# Designing a nanobody against a RelE/ParE family toxin

The target is a type II toxin-antitoxin system RelE/ParE family toxin from the Bacteroidota/Chlorobiota group.

Target sequence: MLKVYLSPLAEKKLSLLLEFIEQQWAKKERDEFLQKVLNAFKRVATHPESCPKSDTFPNLFKCVVSKQTSFFYRFNSEELEIITVFDNRQDPHKIDSDIKKYFSQ

Starting nanobody (numbered sequentially along the chain): QVQLQESGGGLVQPGGSLRLSCIASGRTFLGKPLGWFRQVPGKERTFVSGIEWLGSNTYYVNSVKGRFTISRDRAKNTVYLQMNSLKPEDTAVYYCAAEIIFSGDYYWGQGTQVTVSS

Modelled complex:
């Protein structure tokens, strides 16, 4: 099982999603959402090639957590990095722009 | 992958206060709460306080509740432990700790000495 890391972009995005969910519903729904995301991270850490490669970013993989949530990741023989986490209803151009900016830095 | 550096320890009289800081460098990791442990010579490290990295929940061992406050500044990758109403039994080396998710392993700082003595 690979060691899992969050990029600064992923940390920020996941924090915003958790805050939004708690405000929209409650802490219980926030905690359940976080658990679903963590379980998905564990699955890809165990089976890194289990999700499809991204069409837009060929060195990234895209994993669907739920109807509402997906994430991009990359990996090597030792580590897996979560690049970003996002709501599937967000503007795809904004998602792509955030990823491009992360890798240009 | 993550390095932790504690600061803020020292000698203080009973009833006094200290603020510990722990700066994390390297890659951010997702996992169990960042925390503080303490160790008296000849004994095992024991949990003091923890904070969820992505949440707002904080945790305290009963003996420090109401006296210690843990907090975090994500922008600075820093965790703080505000220690008020210090007692001689709080004397220990305080370690910042971070658990690596899914592995059960910890990263540890080098520790900072807190001594509460009249």
């Amino acid at each position: 099982m690979l060691k899992v890391y969050l990029s600064p972009l992923a940390e920020k995005k996941l924090s915003l999603l958790l805050e939004f969910i708690e405000q929209q519903w409650a802490k219980k729904e926030r905690d359940e959402f976080l658990q679903k995301v963590l379980n998905a991270f564990k699955r890809v850490a165990t089976h890194p090639e289990s999700c499809p490669k991204s069409d837009t970013f060929p060195n990234l993989f895209k994993c669907v957590v739920s109807k509402q949530t997906s994430f991009f990741y990359r990996f090597n023989s030792e580590e897996l990095e979560i690049i970003t986490v996002f709501d599937n209803r967000q503007d795809p151009h904004k998602i792509d722009s955030d990823i491009k900016k992360y890798f240009s830095q | 992958q993550v390095q932790l550096q504690e600061s803020g320890g020292g000698l203080v009289q009973p009833g006094g206060s200290l603020r510990l800081s722990c700066i994390a460098s390297g890659r951010t990791f997702l996992g169990k709460p960042l925390g503080w442990f303490r160790q008296v010579p000849g004994k095992e490290r024991t949990f003091v306080s923890g904070i969820e990295w992505l949440g707002s929940n904080t945790y305290y061992v009963n003996s420090v509740k109401g006296r210690f406050t843990i907090s975090r500044d994500r922008a600075k990758n820093t965790v703080y432990l505000q220690m008020n109403s210090l007692k001689p039994e709080d004397t220990a080396v305080y370690y910042c700790a971070a658990e690596i998710i899914f592995s059960g392993d910890y990263y540890w700082g080098q520790g900072t000495q807190v001594t509460v003595s009249s």

All structures and binding outcomes here are predictions from modeled interfaces, not measurements.

## Round 1: T28S + G55T + N57D

Once T28S + G55T + N57D is introduced, the predicted interaction with the target strengthens. In CDR2, the binder's N57 hydrogen-bonds to target K27, whereas the negatively charged D57 forms salt bridges with both K27 and R30, despite lying near the target's acidic D31. Binder T55 rests against target R30, which glycine only grazed.

In CDR1, S28 loses the backbone hydrogen bond that T28 made to target L6. Elsewhere, binder R74 pairs with target E11, and binder F102 reaches target L38. Better charge pairing plausibly contributes, although the substitutions are not tested separately. All three are carried forward.

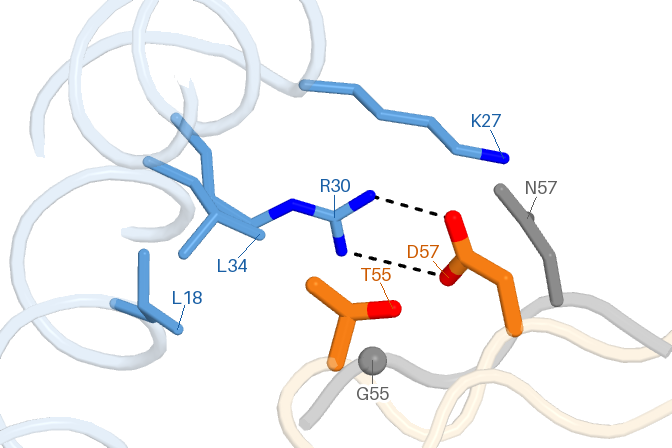
N57D and G55T near target L18, K27, R30 and L34, with old side chains in gray, new ones in orange and target residues in blue. Dashes in these pictures mark polar contacts in a single prediction; a bond that most other predictions lack is treated as absent in the text.

## Round 2: F29E + L54E + Y107F

Following F29E + L54E + Y107F, the complex shows severely impaired predicted binding. The variant cannot be placed reliably on the target, so only the old contacts offer clues. Binder L54 lies against target L14, a greasy helical surface poorly suited to glutamate. Binder F29 brushes the target's V4–L6 strand, and Y107 in CDR3 hydrogen-bonds to target K3 in a way phenylalanine's side chain cannot. Any of these changes could contribute, and the round 1 design stays.

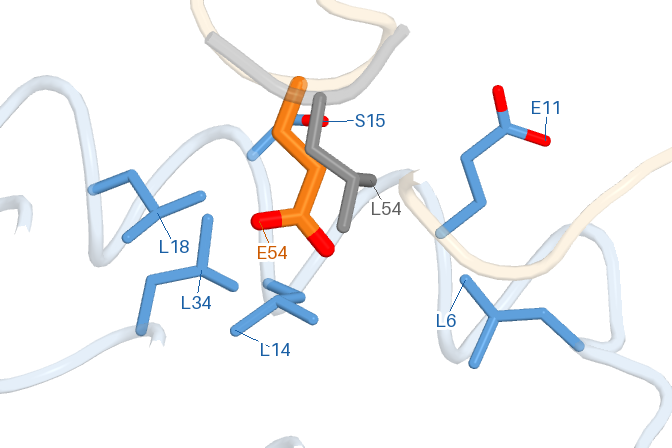
L54E near target L6, E11, L14, S15, L18 and L34, with the variant laid onto the earlier design's pose.

## Round 3: R27V + L30Y + I101P

Note: R27V + L30Y + I101P is expected to weaken the complex greatly. Again, no trustworthy binding arrangement emerges. The binder's R27 lies against target Y5 and forms a salt bridge with target E79, which valine cannot reproduce. Tyrosine adds bulk where binder L30 meets target L6, and proline constrains the CDR3 backbone near target V4 and L38. The cause remains unresolved, and none of the three is kept.

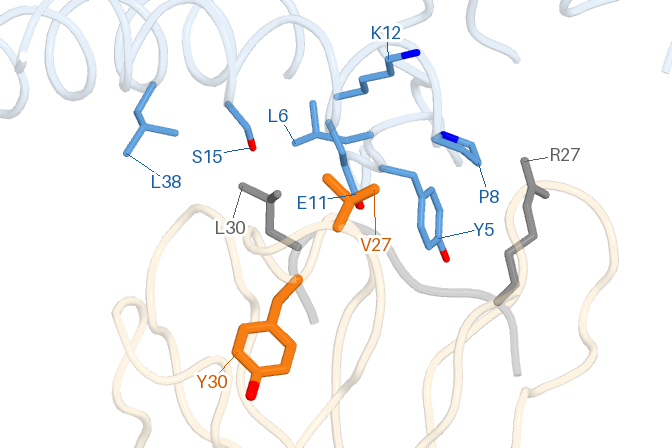
L30Y and R27V near target Y5, L6, P8, E11, K12, S15 and L38.

## Round 4: S28N + F29L + W53A

In silico, S28N + F29L + W53A should leave affinity about the same. Binder N28 restores the backbone hydrogen bond to target L6 and also hydrogen-bonds to target E11. Meanwhile, A53 gives up tryptophan's hydrogen bond and packing with E11, and L29 makes no lasting contact. Target L38 gains binder L30 as a partner but loses F102. Gains and losses may cancel, and the round 1 design remains the best design so far.

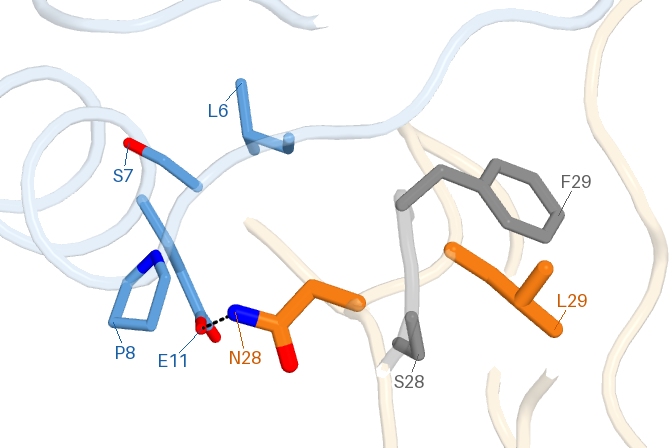
S28N and F29L near target L6, S7, P8 and E11, with the old binder laid onto the new pose.

## Round 5: F29L + G31L + P33A + S103T

Once F29L + G31L + P33A + S103T is introduced, the modeled interaction strengthens. Binder L29 now settles against target Y5, which F29 only skimmed. Binder positions 31, 33 and 103 have no persistent target contact before or after.

The telling changes are next door: binder S28 and L30 gain backbone hydrogen bonds to target L6 and V4, respectively, so CDR1 pairs with the target's strand. Binder L54 also reaches target L34, while W53 loses packing against target E11. Because F29L did not bring this pairing in round 4, the accompanying substitutions may help reshape the loop. All four are carried forward.

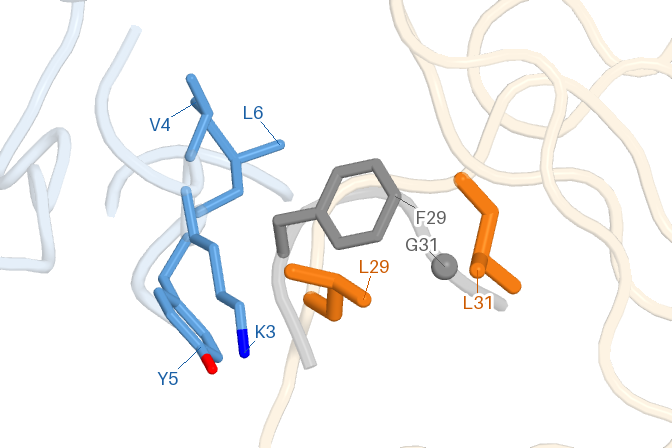
F29L and G31L near target K3, V4, Y5 and L6.

## Round 6: L29I + L30I

Following L29I + L30I, the complex shows impaired predicted binding. Binder I29 keeps leucine's contact with target Y5. I30 still touches the target's strand, but loses the backbone hydrogen bond to V4 and the contact with F41. Isoleucine branches close to the backbone, which may disturb the strand pairing. Binder D57 also approaches the like-charged target E22, and binder L54 leaves target L34, although I101 gains target L38. The round 5 design stays.

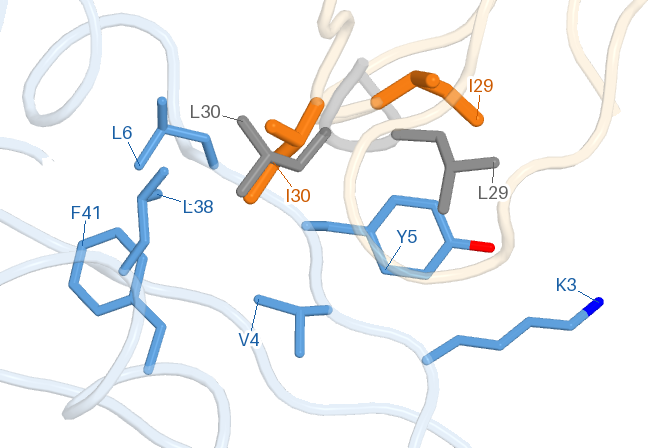
L30I and L29I near target K3, V4, Y5, L6, L38 and F41.

## Round 7: E52A + I101Q

Note: E52A + I101Q is expected to strengthen the complex. Binder Q101 lies against target L38, which I101 only brushed. Although its tip is polar, glutamine has a flexible carbon stem that can cover a leucine. Position 52 in CDR2 makes no stable contact with either side chain, so any effect there is probably indirect. Binder L29 gains target K3, while S28 loses its backbone bond to target L6. Both substitutions are carried forward.

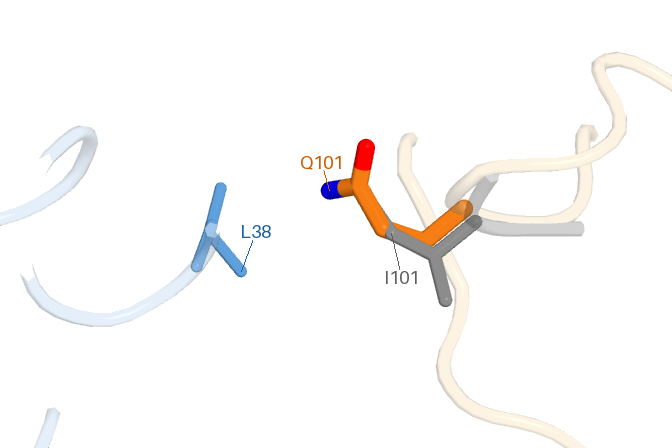
I101Q beside target L38.

## Round 8: S28D + L29N + W53N + L54K

In silico, S28D + L29N + W53N + L54K should lower affinity sharply. No dependable model of the complex results. In the best design so far, binder L29 covers target K3 and Y5, L54 covers target L14 and L34, W53 engages target E11, and S28 skims target Y5. Putting polar or charged groups in place of the leucines probably sacrifices hydrophobic packing, echoing round 2. The round 7 design stays.

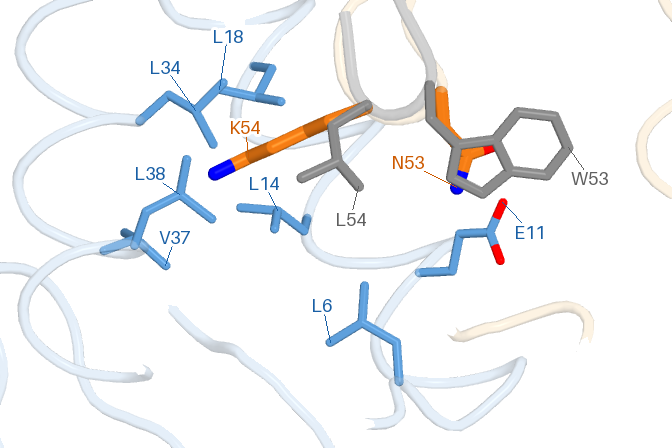
L54K and W53N near target L6, E11, L14, L18, L34, V37 and L38, with the variant laid onto the earlier design's pose.

## Round 9: R27Q + L29R + F102V

Once R27Q + L29R + F102V is introduced, the predicted interaction weakens greatly. The binder's F102, in CDR3, spans a patch formed by target M1, V4, L38, F41 and K42, whereas the smaller valine reaches only M1. Binder Q27 stays against target Y5 and hydrogen-bonds to it, but forfeits the salt bridge to target E79. Binder R29 preserves leucine's contacts, while L30 loses packing with target V4. The uncovered patch and the lost ion pair are both likely costs, and the variant is dropped.

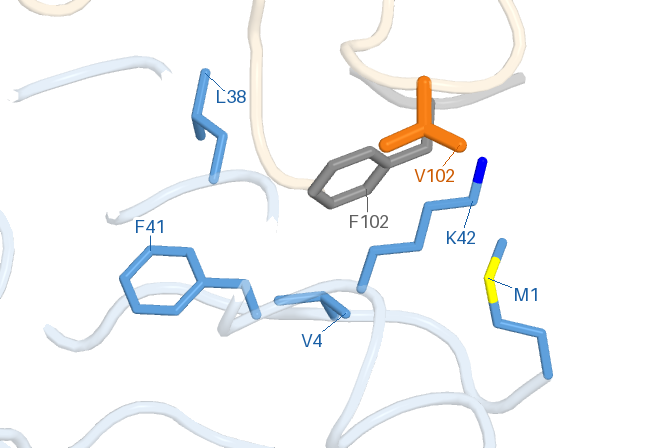
F102V near target M1, V4, L38, F41 and K42.

## Round 10: W53S + I100V + D105E

Following W53S + I100V + D105E, the complex shows improved predicted binding. Binder S53 gives up tryptophan's hydrogen bond and packing with target E11, and CDR3 positions 100 and 105 have no lasting target contact before or after. The visible gain is the return of the backbone bond between binder S28 and target L6.

That bond also returned alongside W53A in round 4, so a small residue at 53 may give CDR1 room to settle, though round 5 shows the bond can coexist with tryptophan. The contacts explain this result only in part. All three substitutions are carried forward.

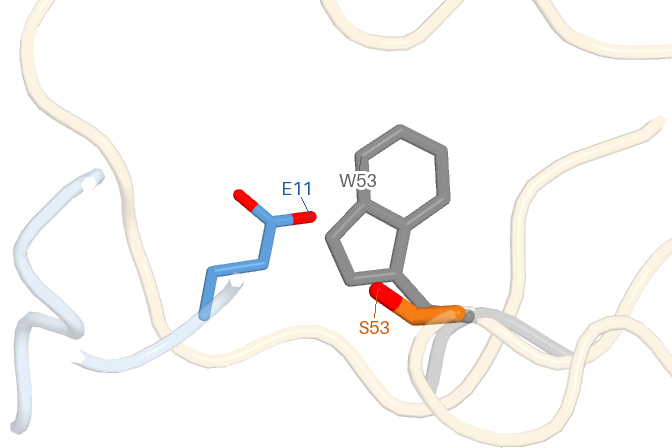
W53S beside target E11.

## Round 11: L29F + L30F

Note: L29F + L30F is expected to weaken the complex. Binder F29 touches target K3 and Y5, as leucine did. F30 keeps the backbone bond to target V4 and extends its reach to Y5, L38 and F41. However, binder S28 loses its backbone bond to target L6, suggesting that the larger rings shift the loop. Broader contact need not mean a better fit, and the round 10 design stays.

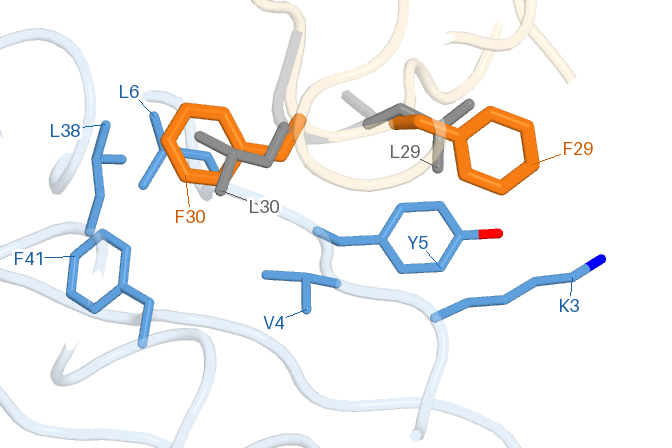
L30F and L29F near target K3, V4, Y5, L6, L38 and F41.

## Round 12: R27E + F102R + T103S

In silico, R27E + F102R + T103S should lower affinity drastically. The variant finds no convincing position on the target. Glutamate at binder position 27 would face the like-charged target E79, and arginine at 102 would bring positive charge into a largely hydrophobic patch bordered by target K42. Binder T103 only grazes target M1, making its replacement a less likely cause. None is kept.

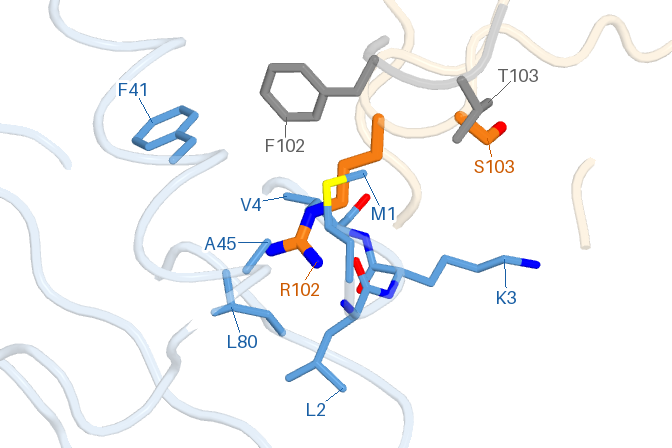
F102R and T103S near target M1, L2, K3, V4, F41, A45 and L80, with the variant laid onto the earlier design's pose.

## Round 13: L30Y + S53R + F102V

Once L30Y + S53R + F102V is introduced, the modeled interaction becomes far weaker. Binder Y30 retains its backbone bond to target V4 and adds target L38 and F41. Binder R53 gains a salt bridge to target E11, and L54 gains a backbone hydrogen bond to target S15. Yet V102 again holds only target M1, and binder Q101 slips off target L38. The new contacts apparently cannot offset the weakened CDR3 grip, and the round 10 design stays.

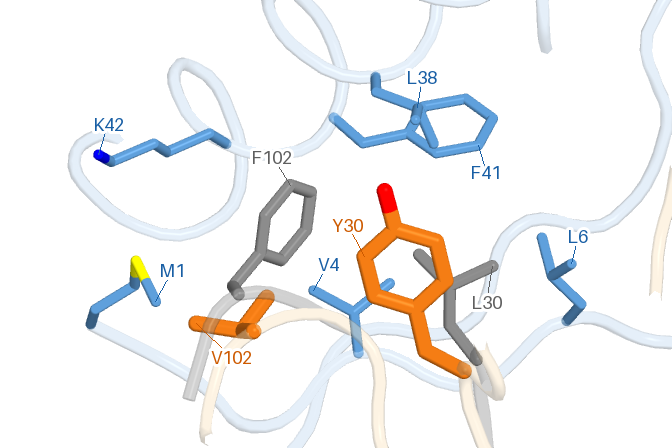
L30Y and F102V near target M1, V4, L6, L38, F41 and K42.

## Round 14: F102V + Y107F

Following F102V + Y107F, the complex shows greatly impaired predicted binding. Binder V102 retreats to target M1 once more, while F107 loses only tyrosine's faint contact with target K3. Together with rounds 9 and 13, this points to the missing ring at 102 as the main cost, although F102V is never tested alone. Neither substitution is kept.

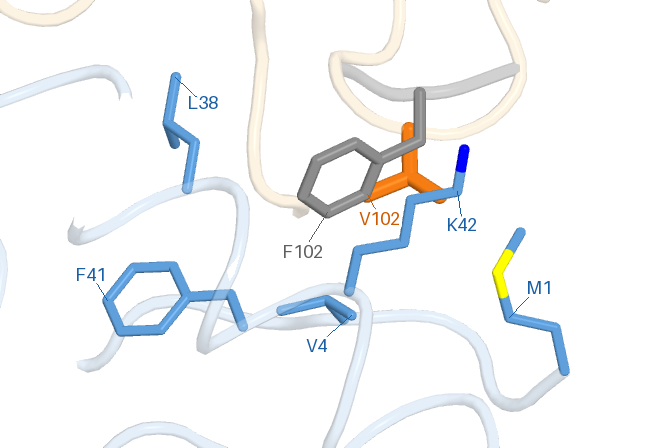
F102V beside target M1, V4, L38, F41 and K42.

## Round 15: L54I + F102Y

Note: L54I + F102Y is expected to leave the complex about as stable as before. Binder I54 keeps target L14 and also reaches L18 and L34. Binder Y102 covers most of phenylalanine's patch, losing target F41 but hydrogen-bonding to the backbone of target L38. Preserving an aliphatic residue at 54 and a ring at 102 seems sufficient to maintain the fit. With no clear gain, the round 10 design remains the best design so far.

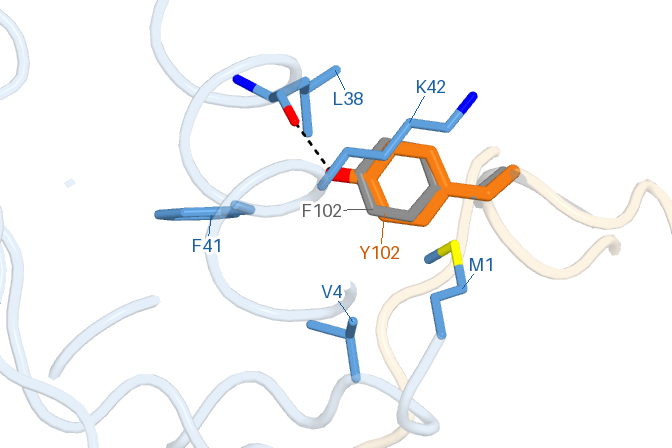
F102Y near target M1, V4, L38, F41 and K42.

## Round 16: L30I + T103M

In silico, L30I + T103M should lower affinity. Binder I30 keeps packing against target V4 and L6 and adds F41, but loses the backbone bond to V4, as in round 6. Binder M103 loses threonine's light touch on target M1, while L54 gains target L34. The repeated loss of strand pairing suggests that isoleucine suits position 30 poorly. The variant is dropped.

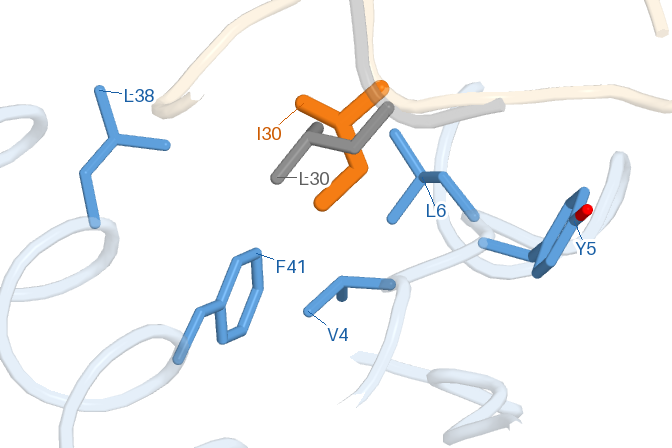
L30I near target V4, Y5, L6, L38 and F41.

## Round 17: R27W + F102R

Once R27W + F102R is introduced, the predicted interaction weakens sharply. Binder W27 makes no lasting contact, surrendering both target Y5 and the salt bridge with E79. Binder R102 reaches target M1 and K42 but leaves the hydrophobic V4, L38 and F41. Both losses probably matter, and neither substitution is kept.

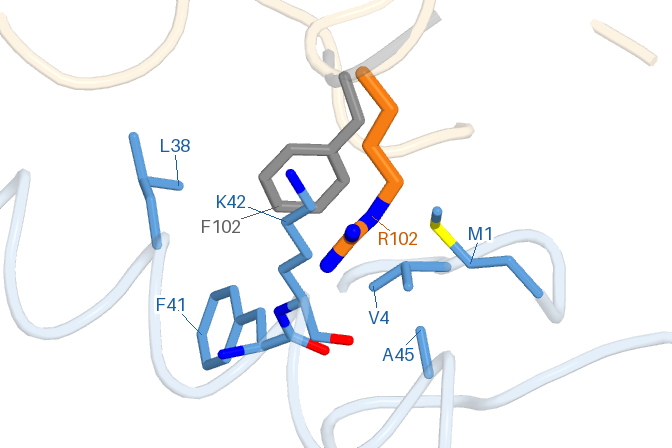
F102R near target M1, V4, L38, F41, K42 and A45.

## The resulting design

The best design overall comes from round 10 and combines the substitutions of rounds 1, 5, 7 and 10. It is predicted to bind far better than the starting nanobody, and its interface is modeled with confidence.

Final sequence: QVQLQESGGGLVQPGGSLRLSCIASGRSLLLKALGWFRQVPGKERTFVSGIASLTSDTYYVNSVKGRFTISRDRAKNTVYLQMNSLKPEDTAVYYCAAEVQFTGEYYWGQGTQVTVSS

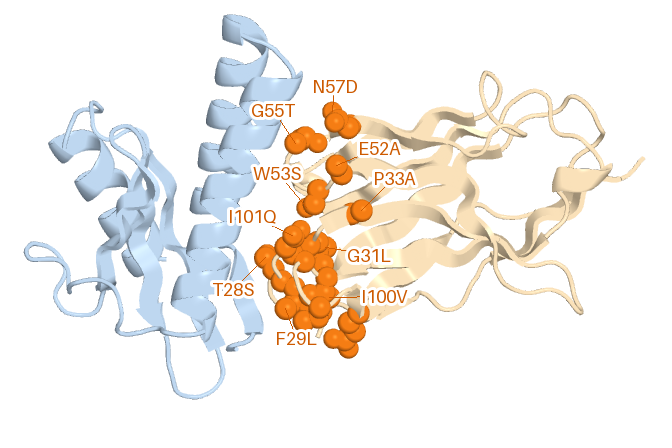
The whole final complex, with the target in pale blue, the binder in pale orange and side chains that differ from the start as orange spheres.

## What this target wants from a binder

The predictions favor an aromatic ring at binder position 102, covering target M1, V4, L38, F41 and K42, with Q101 alongside on target L38. Phenylalanine serves well and tyrosine appears tolerated, whereas every variant with valine or arginine there fares far worse.

They also favor a CDR1 that pairs with the target's strand, through backbone bonds from binder S28 to target L6 and from binder L30 to target V4. Leucines at 29 and 30 suit this arrangement, while variants with isoleucine or an aromatic residue at 30 are all predicted to bind less well. Binder R27, against target Y5 and E79, is worth retaining, although its replacements always come with other suspect substitutions.

On the target's helices, the models favor leucine or isoleucine at binder position 54 against target L14, and disfavor variants with a charge there. Position 53 can be small. Charges fit best where they have partners: binder D57 with target R30, supported by T55, and the binder's framework R72 and R74 with target E11. Above all, the predictions argue against trading the ring at 102 or the strand pairing for extra contacts elsewhere.